The target is an archaeal nucleotidyltransferase domain-containing protein, or possibly one domain of it: MGEEERIDAILIWGSYAKREESARSDVDICIVAPGVDPYLLYKRTLKVGGLDGRLDIKIFELLPLYLKMEVIRDHEIIYARDRLRLYEYFYFFRKLWADQKRRQRL

The starting binder is a nanobody (VHH): DVQLQESGGGLVQAGGSLRLSCAASGSFDNFLIVGWWRQAPGKEREFVARIDILDDIELADSVKGRFTISIDSAENTLALQMNRLKPEDTAVYYCFAIAARVYWGQGTQVTVSS

A model of the two together, with the target as the first chain:
Amino acid sequence: MGEEERIDAILIWGSYAKREESARSDVDICIVAPGVDPYLLYKRTLKVGGLDGRLDIKIFELLPLYLKMEVIRDHEIIYARDRLRLYEYFYFFRKLWADQKRRQRL
Amino acid sequence: DVQLQESGGGLVQAGGSLRLSCAASGSFDNFLIVGWWRQAPGKEREFVARIDILDDIELADSVKGRFTISIDSAENTLALQMNRLKPEDTAVYYCFAIAARVYWGQGTQVTVSS
């Protein structure tokens, strides 16, 4: 995946990205960092401040496929090191998802 | 809400040095990415330097070897040390920080005379 131990992208997703947020909705953040130990990254994010606990941070590489697909389908990019590589990475999961759905049709 | 304030800009002769600082209303350790952008008159904004929460540092090719970015945790300031300044470095320099959104400072003018 990524060759270097750094953050490749930071995304807004979920109710905030869909403009379905309420006054008290969490801002859902997803960090994409395939070259990084996802558990180390998760531990580092525990101290990231938010609006009185309104910030919800997920690590893309730790998400089950169905949640990965939710992020891929509907997000806003806050930061991306290389958008083309990010979308190539997403395409891999789109293929995996499509293969899984074909098997389930039987 | 996060507030960012730059300082340290000014006029300097080519070959000189300046140190920019950015103060935040919250701890810099609590952001995913922090860094510096610049914008020269009539040009688009350009990336200068950043540090991520994993302490990875990236500098733009145009400033590598001349600029250094760092966080002073004791003072809670983000610094940009600029050495061997060139007239091409003349710009407004902006501090930025990324969490749920991108936060920007007001900018500080750096002018490098030949």

The site combines hydrophobic strand residues, including the target's I10, I31 and Y79, with a helix bearing L41 and R44 and a loop running through E5, R6 and I7. The binder's CDR1 and CDR3 rest against the strands, while CDR2 reaches the helix and loop. Numbering runs sequentially along each chain and follows no antibody scheme. All structures and binding effects here are computed rather than measured.

Q: Would you expect L54->M to help this binder engage the target?

A: Yes, it is predicted to help. In CDR2, leucine lies against the target's V36 and L41. Methionine keeps those contacts and also reaches L40 and R44, probably because its longer, flexible chain fits better along the helix. The swap is kept.

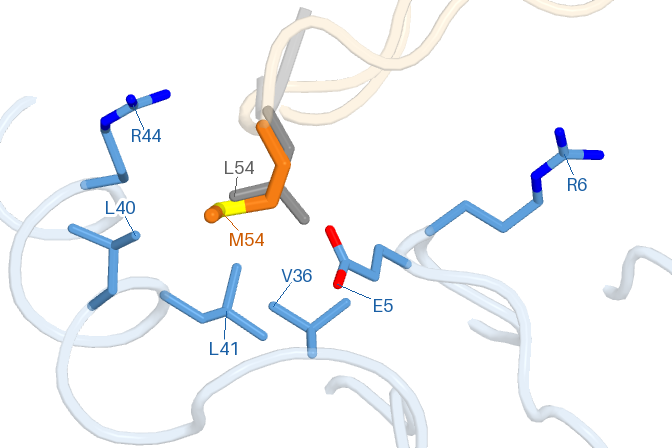
L54->M, with the old side chain gray, the new one orange and target residues, including V36, L40, L41 and R44, blue. Dashes in these pictures mark polar contacts in a single prediction; the discussion ignores those that don't recur across predictions.

Q: Is D52->N positive, negative or null for affinity?

A: Negative, by prediction. This CDR2 aspartate hydrogen-bonds to the backbone of the target's I7. Asparagine still touches I7 but loses the bond. Nearby, the binder's R50 gains a salt bridge to the target's E5, while the binder's E58 loses one to R81. Removing the charge may unsettle this polar network, and D52 stays.

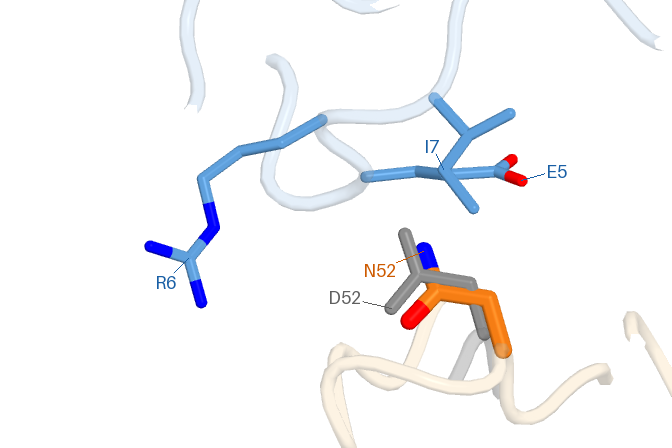
D52->N beside the target's E5, R6 and I7.

Q: Is the N30->S variant worth pursuing for binding?

A: Not for binding, which is modelled as about unchanged. In CDR1, asparagine rests on the target's K47, whereas serine hydrogen-bonds to the K47 backbone and touches L51. The trade appears to be even, and the swap is set aside.

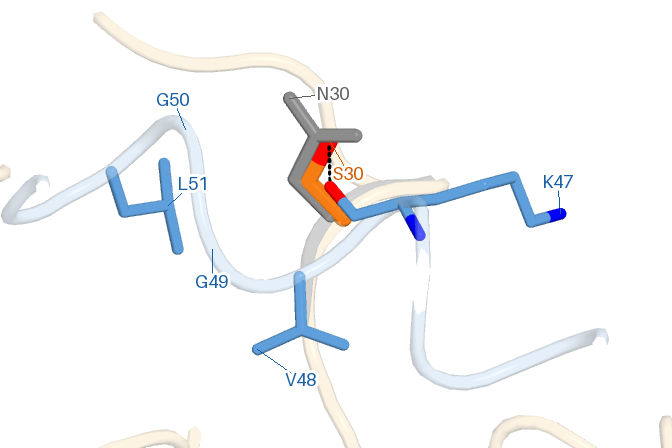
N30->S with the target's K47 through L51.

Q: Should A99->L help the binder engage the target?

A: Yes, engagement is expected to improve. The CDR3 alanine only grazes the target's I10, I29, L55 and I78. Leucine settles against I29 and L55, plausibly filling hydrophobic space that a methyl group leaves open. The gain comes even though the binder's D52 loses its hydrogen bond to the target's I7. L99 joins M54 in the best design so far.

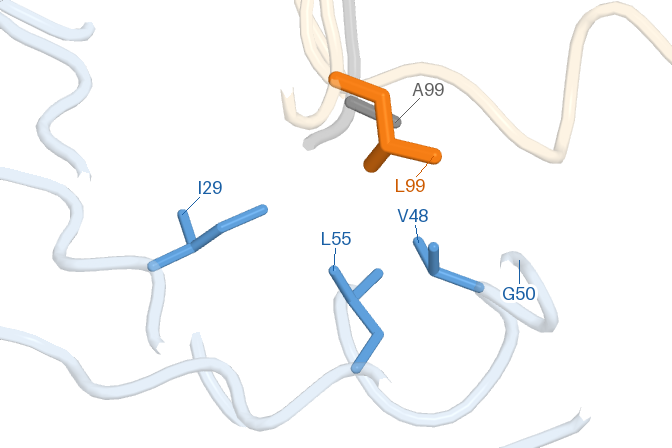
A99->L among the target's I29, V48, G50 and L55.

Q: How would you rate D52->W for affinity?

A: Strongly negative in the prediction. Aspartate sits against the target's I7, but with tryptophan the binder cannot be placed reliably, so there are no new contacts to read. A large ring may not fit where a small acid does. The swap is dropped.

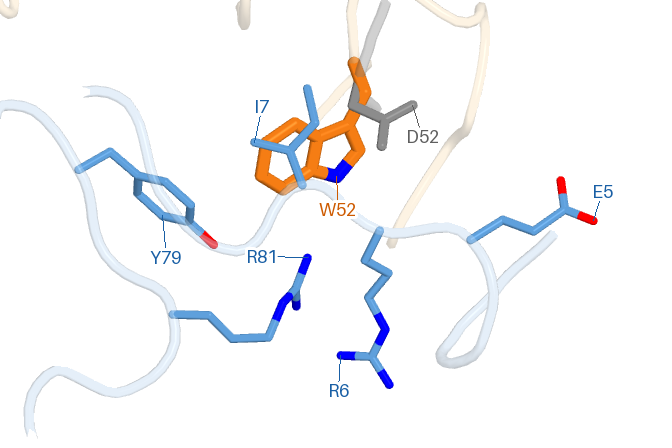
D52->W near the target's R6, I7, Y79 and R81.

Q: Is D56->E worth pursuing for binding?

A: Not for binding, as the prediction hardly moves. The CDR2 aspartate forms a salt bridge with the target's R6. The longer glutamate instead lies against the target's E5, close to a like charge. That looks unfavorable, so the contacts do not explain the even result. D56 remains.

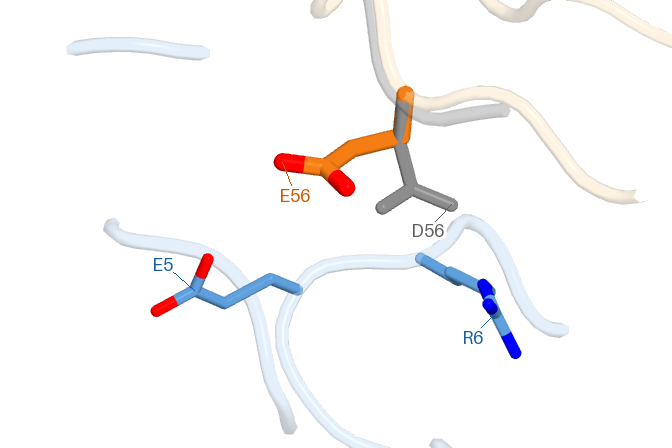
D56->E beside the target's E5 and R6.

Q: Would you expect L32->F + D52->A + E58->K to help engagement?

A: No, it is predicted to hinder it severely. Beforehand, the binder's L32 in CDR1 nestles against the target's I10 and I31, while in CDR2, D52 touches I7 and E58 pairs with R6 and R81. The variant has no dependable bound arrangement. Crowding by phenylalanine, loss of the aspartate and repulsion between lysine and the arginines could each contribute. None of the swaps is kept.

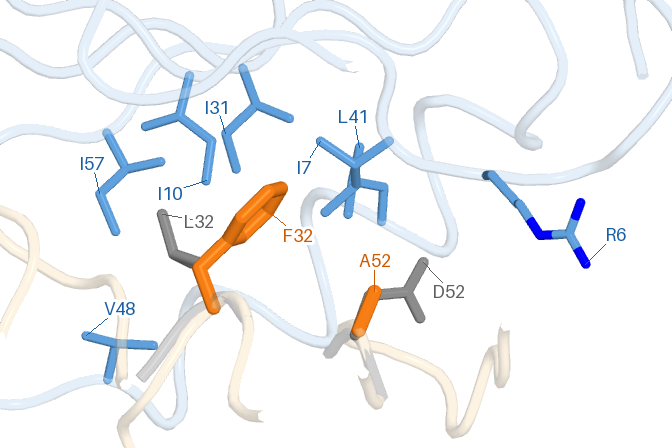
L32->F + D52->A laid onto the earlier design's pose, near the target's I7, I10 and I31.

Q: Is V102->T positive, negative or null for affinity?

A: Null, as computed. Valine and threonine are similar in size, and at this CDR3 position both merely brush the target's I78. The added hydroxyl probably has little to gain or lose at the rim. The best design so far is unchanged.

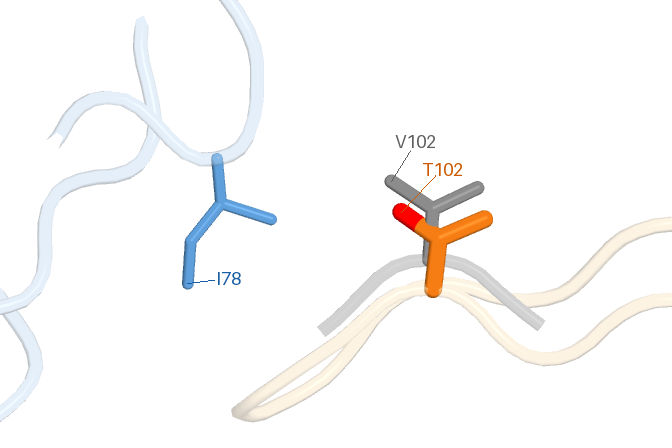
V102->T near the target's I78.

Q: Is the I53->E variant worth pursuing?

A: No, it is predicted to bind far worse. The CDR2 isoleucine leans on the target's R44 and hydrogen-bonds to it through its own backbone. Glutamate might seem a natural partner for arginine, yet no convincing complex emerges. The position probably needs a nonpolar surface more than a complementary charge, and I53 stays.

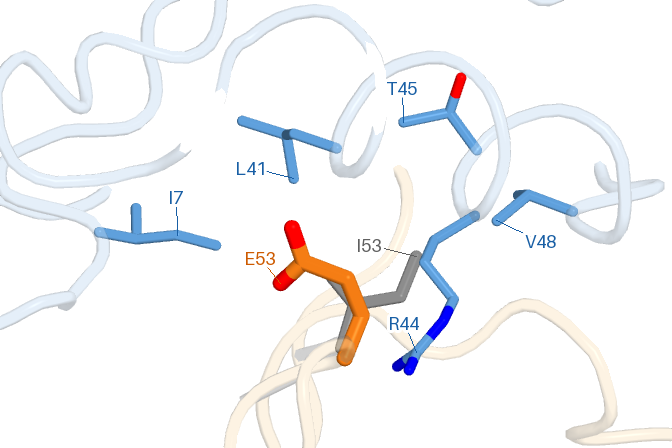
I53->E laid onto the earlier design's pose, among the target's I7, L41 and R44.

Q: Would you expect N30->S + D56->Y + V102->T to help this binder engage the target?

A: Yes, the combination is predicted to help. Tyrosine replaces the aspartate's salt bridge to the target's R6 with a hydrogen bond, stays against R6 and extends to E4. Binder positions 30 and 102 remain at the fringe. Elsewhere, the binder's D52 regains its bond to the target's I7 backbone and I53 now touches I7, while E58 no longer rests on R6.

The serine and threonine were each neutral in earlier designs, which hints at the tyrosine, but no variant tests it alone. All three swaps are carried forward.

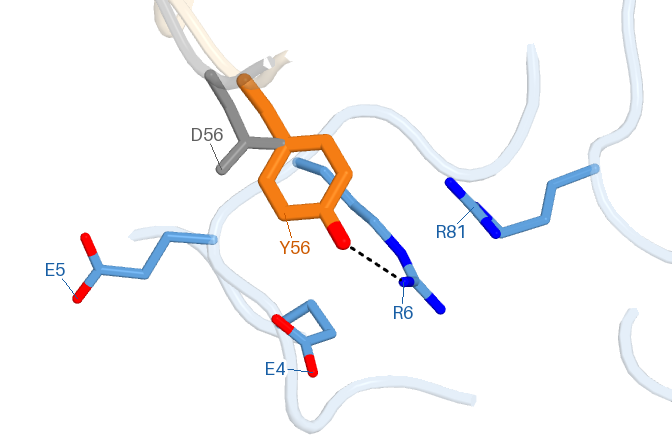
D56->Y with the target's E4, E5, R6 and R81.

Q: How does S30->K rate for affinity?

A: Null is the prediction. Serine skims the target's K47, V48 and G49, and lysine makes similarly faint contact with K47 and V48. Its charge can presumably stay in solvent, clear of the target's lysine. S30 is retained.

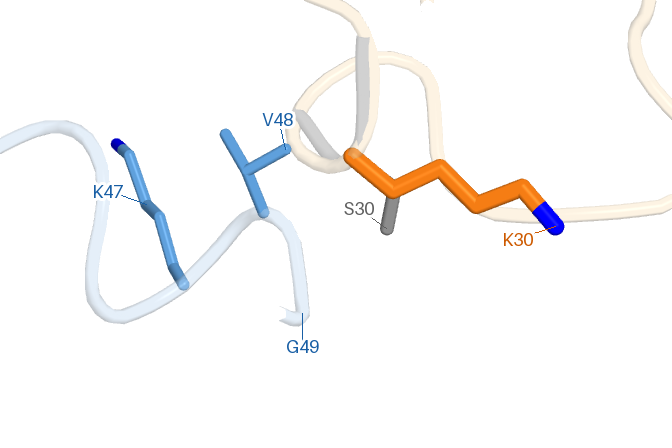
S30->K near the target's K47, V48 and G49.

Q: Is D55->W worth pursuing for binding?

A: Not for binding, which is expected to stay about the same. The CDR2 aspartate forms a salt bridge with the target's R44, and tryptophan lies against that same residue. Aromatic rings often sit well on arginine, so one interaction may substitute for the other. D55 stays.

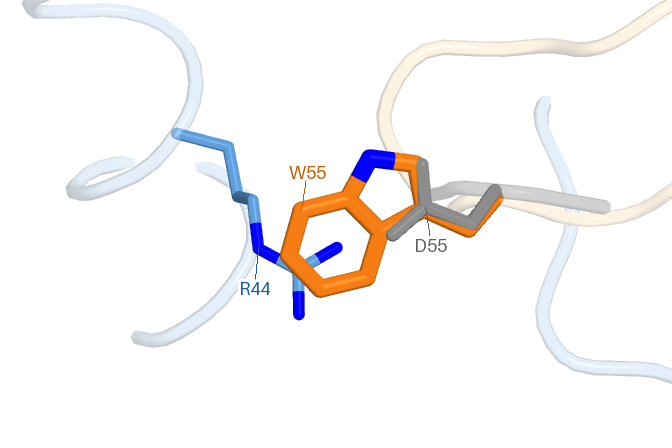
D55->W beside the target's R44.

Q: Should I53->R help engagement?

A: No, modelled engagement is far poorer. In the best design so far, isoleucine fits against the target's I7, L41 and R44. Arginine keeps its hold on R44 and even adds a hydrogen bond to that residue's backbone, but it loses I7 and L41. The extra bond apparently cannot replace the hydrophobic fit, and the swap is discarded.

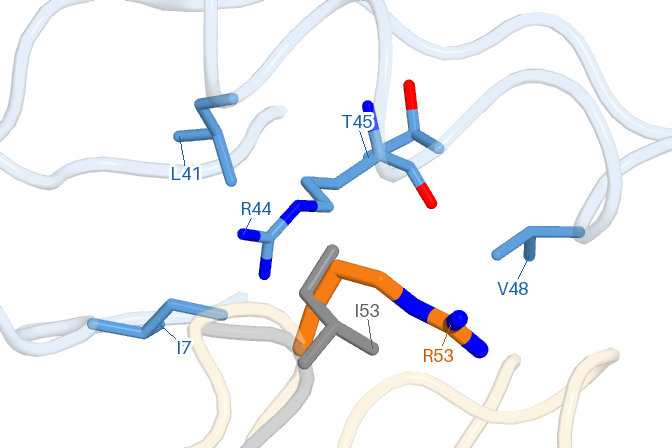
I53->R among the target's I7, L41, R44, T45 and V48.

Q: Is D52->G + D55->N + R101->L positive, negative or null for affinity?

A: Negative, with a large predicted loss. Glycine gives up the aspartate's contact and hydrogen bond with the target's I7, and asparagine loses the salt bridge to R44. In CDR3, position 101 scarcely reaches the target's I78 either way. The binder's M54 picks up the target's E5, and Y56 moves from E4 to G2 and E5. The loss fits the earlier sensitivity of position 52, though it cannot be assigned to any one swap. The set is dropped.

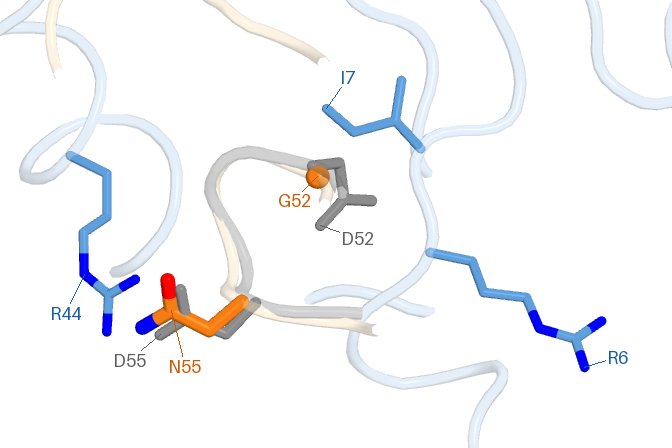
D52->G + D55->N with the target's R6, I7 and R44.

Q: Is the I53->D variant worth pursuing for binding?

A: No, its computed binding is far worse. Where isoleucine meets the target's I7, L41 and R44, aspartate yields no trustworthy placement of the binder. As with glutamate and arginine, a charged group seems ill suited to this largely nonpolar spot. I53 is kept.

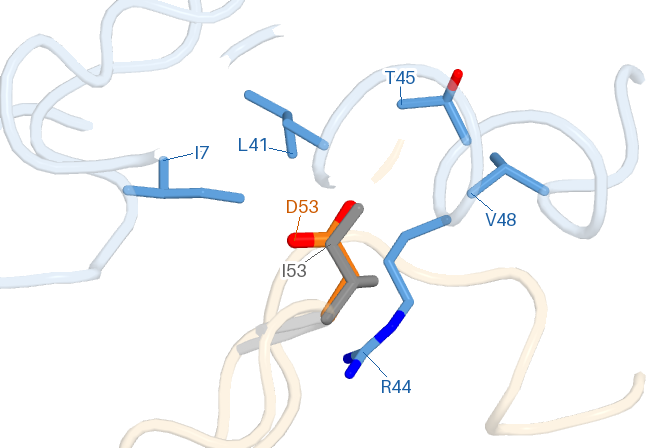
I53->D laid onto the earlier design's pose, near the target's I7, L41 and R44.

Q: Would you expect S30->R to help the binder engage the target?

A: No, predicted engagement seems unaffected. Like serine, arginine only brushes the target's K47, V48 and G49. The binder's D29 gains contact with the target's K47, and its L99 with I29, without evident benefit. S30 stays.

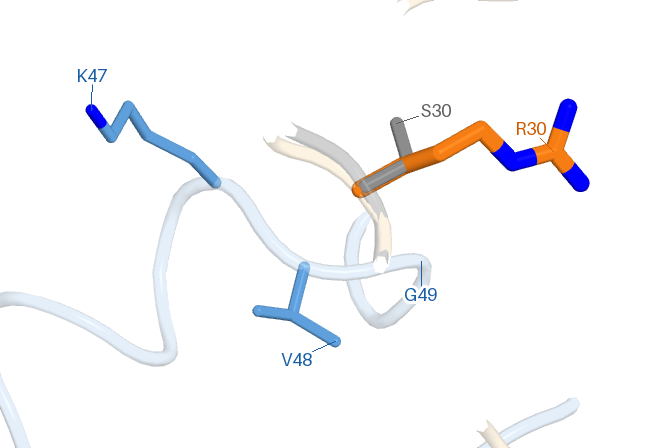
S30->R beside the target's K47, V48 and G49.

Q: How would you rate D55->G + Y56->D + E58->K for affinity?

A: Strongly negative, as modelled. Glycine loses the salt bridge to the target's R44, and lysine loses the one to R81. Aspartate at 56 still touches the target's R6 but lacks the tyrosine's hydrogen bond and its contact with E4. The binder's I53 also slips off the target's I7. CDR2 probably loses too many supports at once, although their shares cannot be separated. The variant is not adopted.

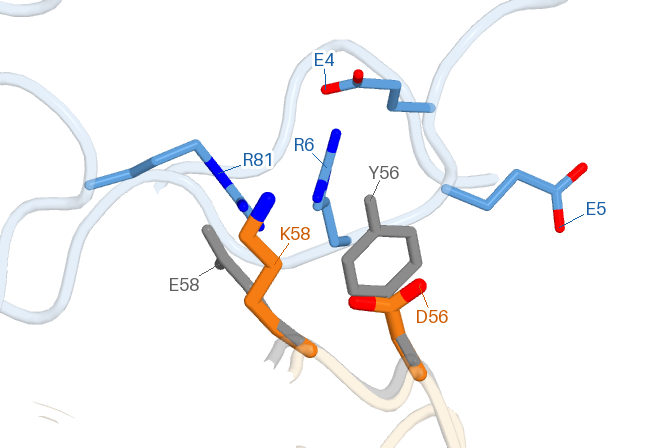
Y56->D + E58->K with the target's E4, E5, R6 and R81.

The best design overall carries N30->S + L54->M + D56->Y + A99->L + V102->T and is predicted to bind far better than the start: DVQLQESGGGLVQAGGSLRLSCAASGSFDSFLIVGWWRQAPGKEREFVARIDIMDYIELADSVKGRFTISIDSAENTLALQMNRLKPEDTAVYYCFAILARTYWGQGTQVTVSS

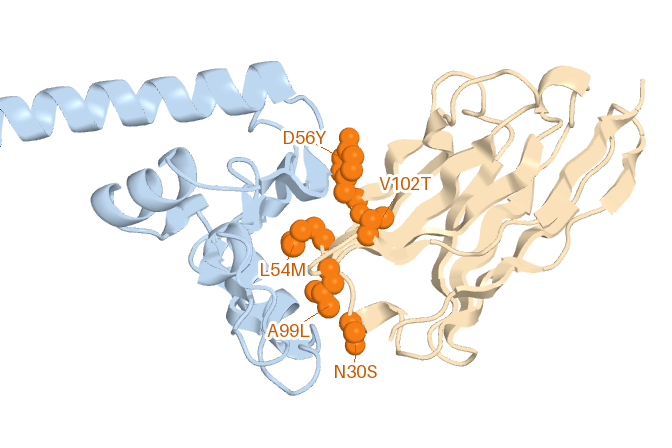
The whole final complex, with the target pale blue, the binder pale orange and the side chains that differ from the start as orange spheres.

Q: What does this target want from a binder?

A: The predictions favor hydrophobic contact bordered by partners for the target's arginines. On the binder, that means isoleucine at 53 against the target's I7, L41 and R44, a flexible methionine at 54 along V36, L40 and L41, and leucine at 99 reaching L55. The binder's L32, I33, R50 and I98 cover the strand surface around the target's I10, I31 and Y79, though none is tested alone.

Among the binder's polar positions, they favor a small aspartate at 52 beside the target's I7 backbone. The best design also has tyrosine at 56 against the target's E4 and R6, and glutamate at 58 paired with R81. Binder position 55 accepts either aspartate or tryptophan next to the target's R44, and positions 30 and 102 tolerate the swaps tried.

The predictions argue against a charge at 53, against asparagine or tryptophan at 52, and against combinations that strip several acidic side chains from CDR2.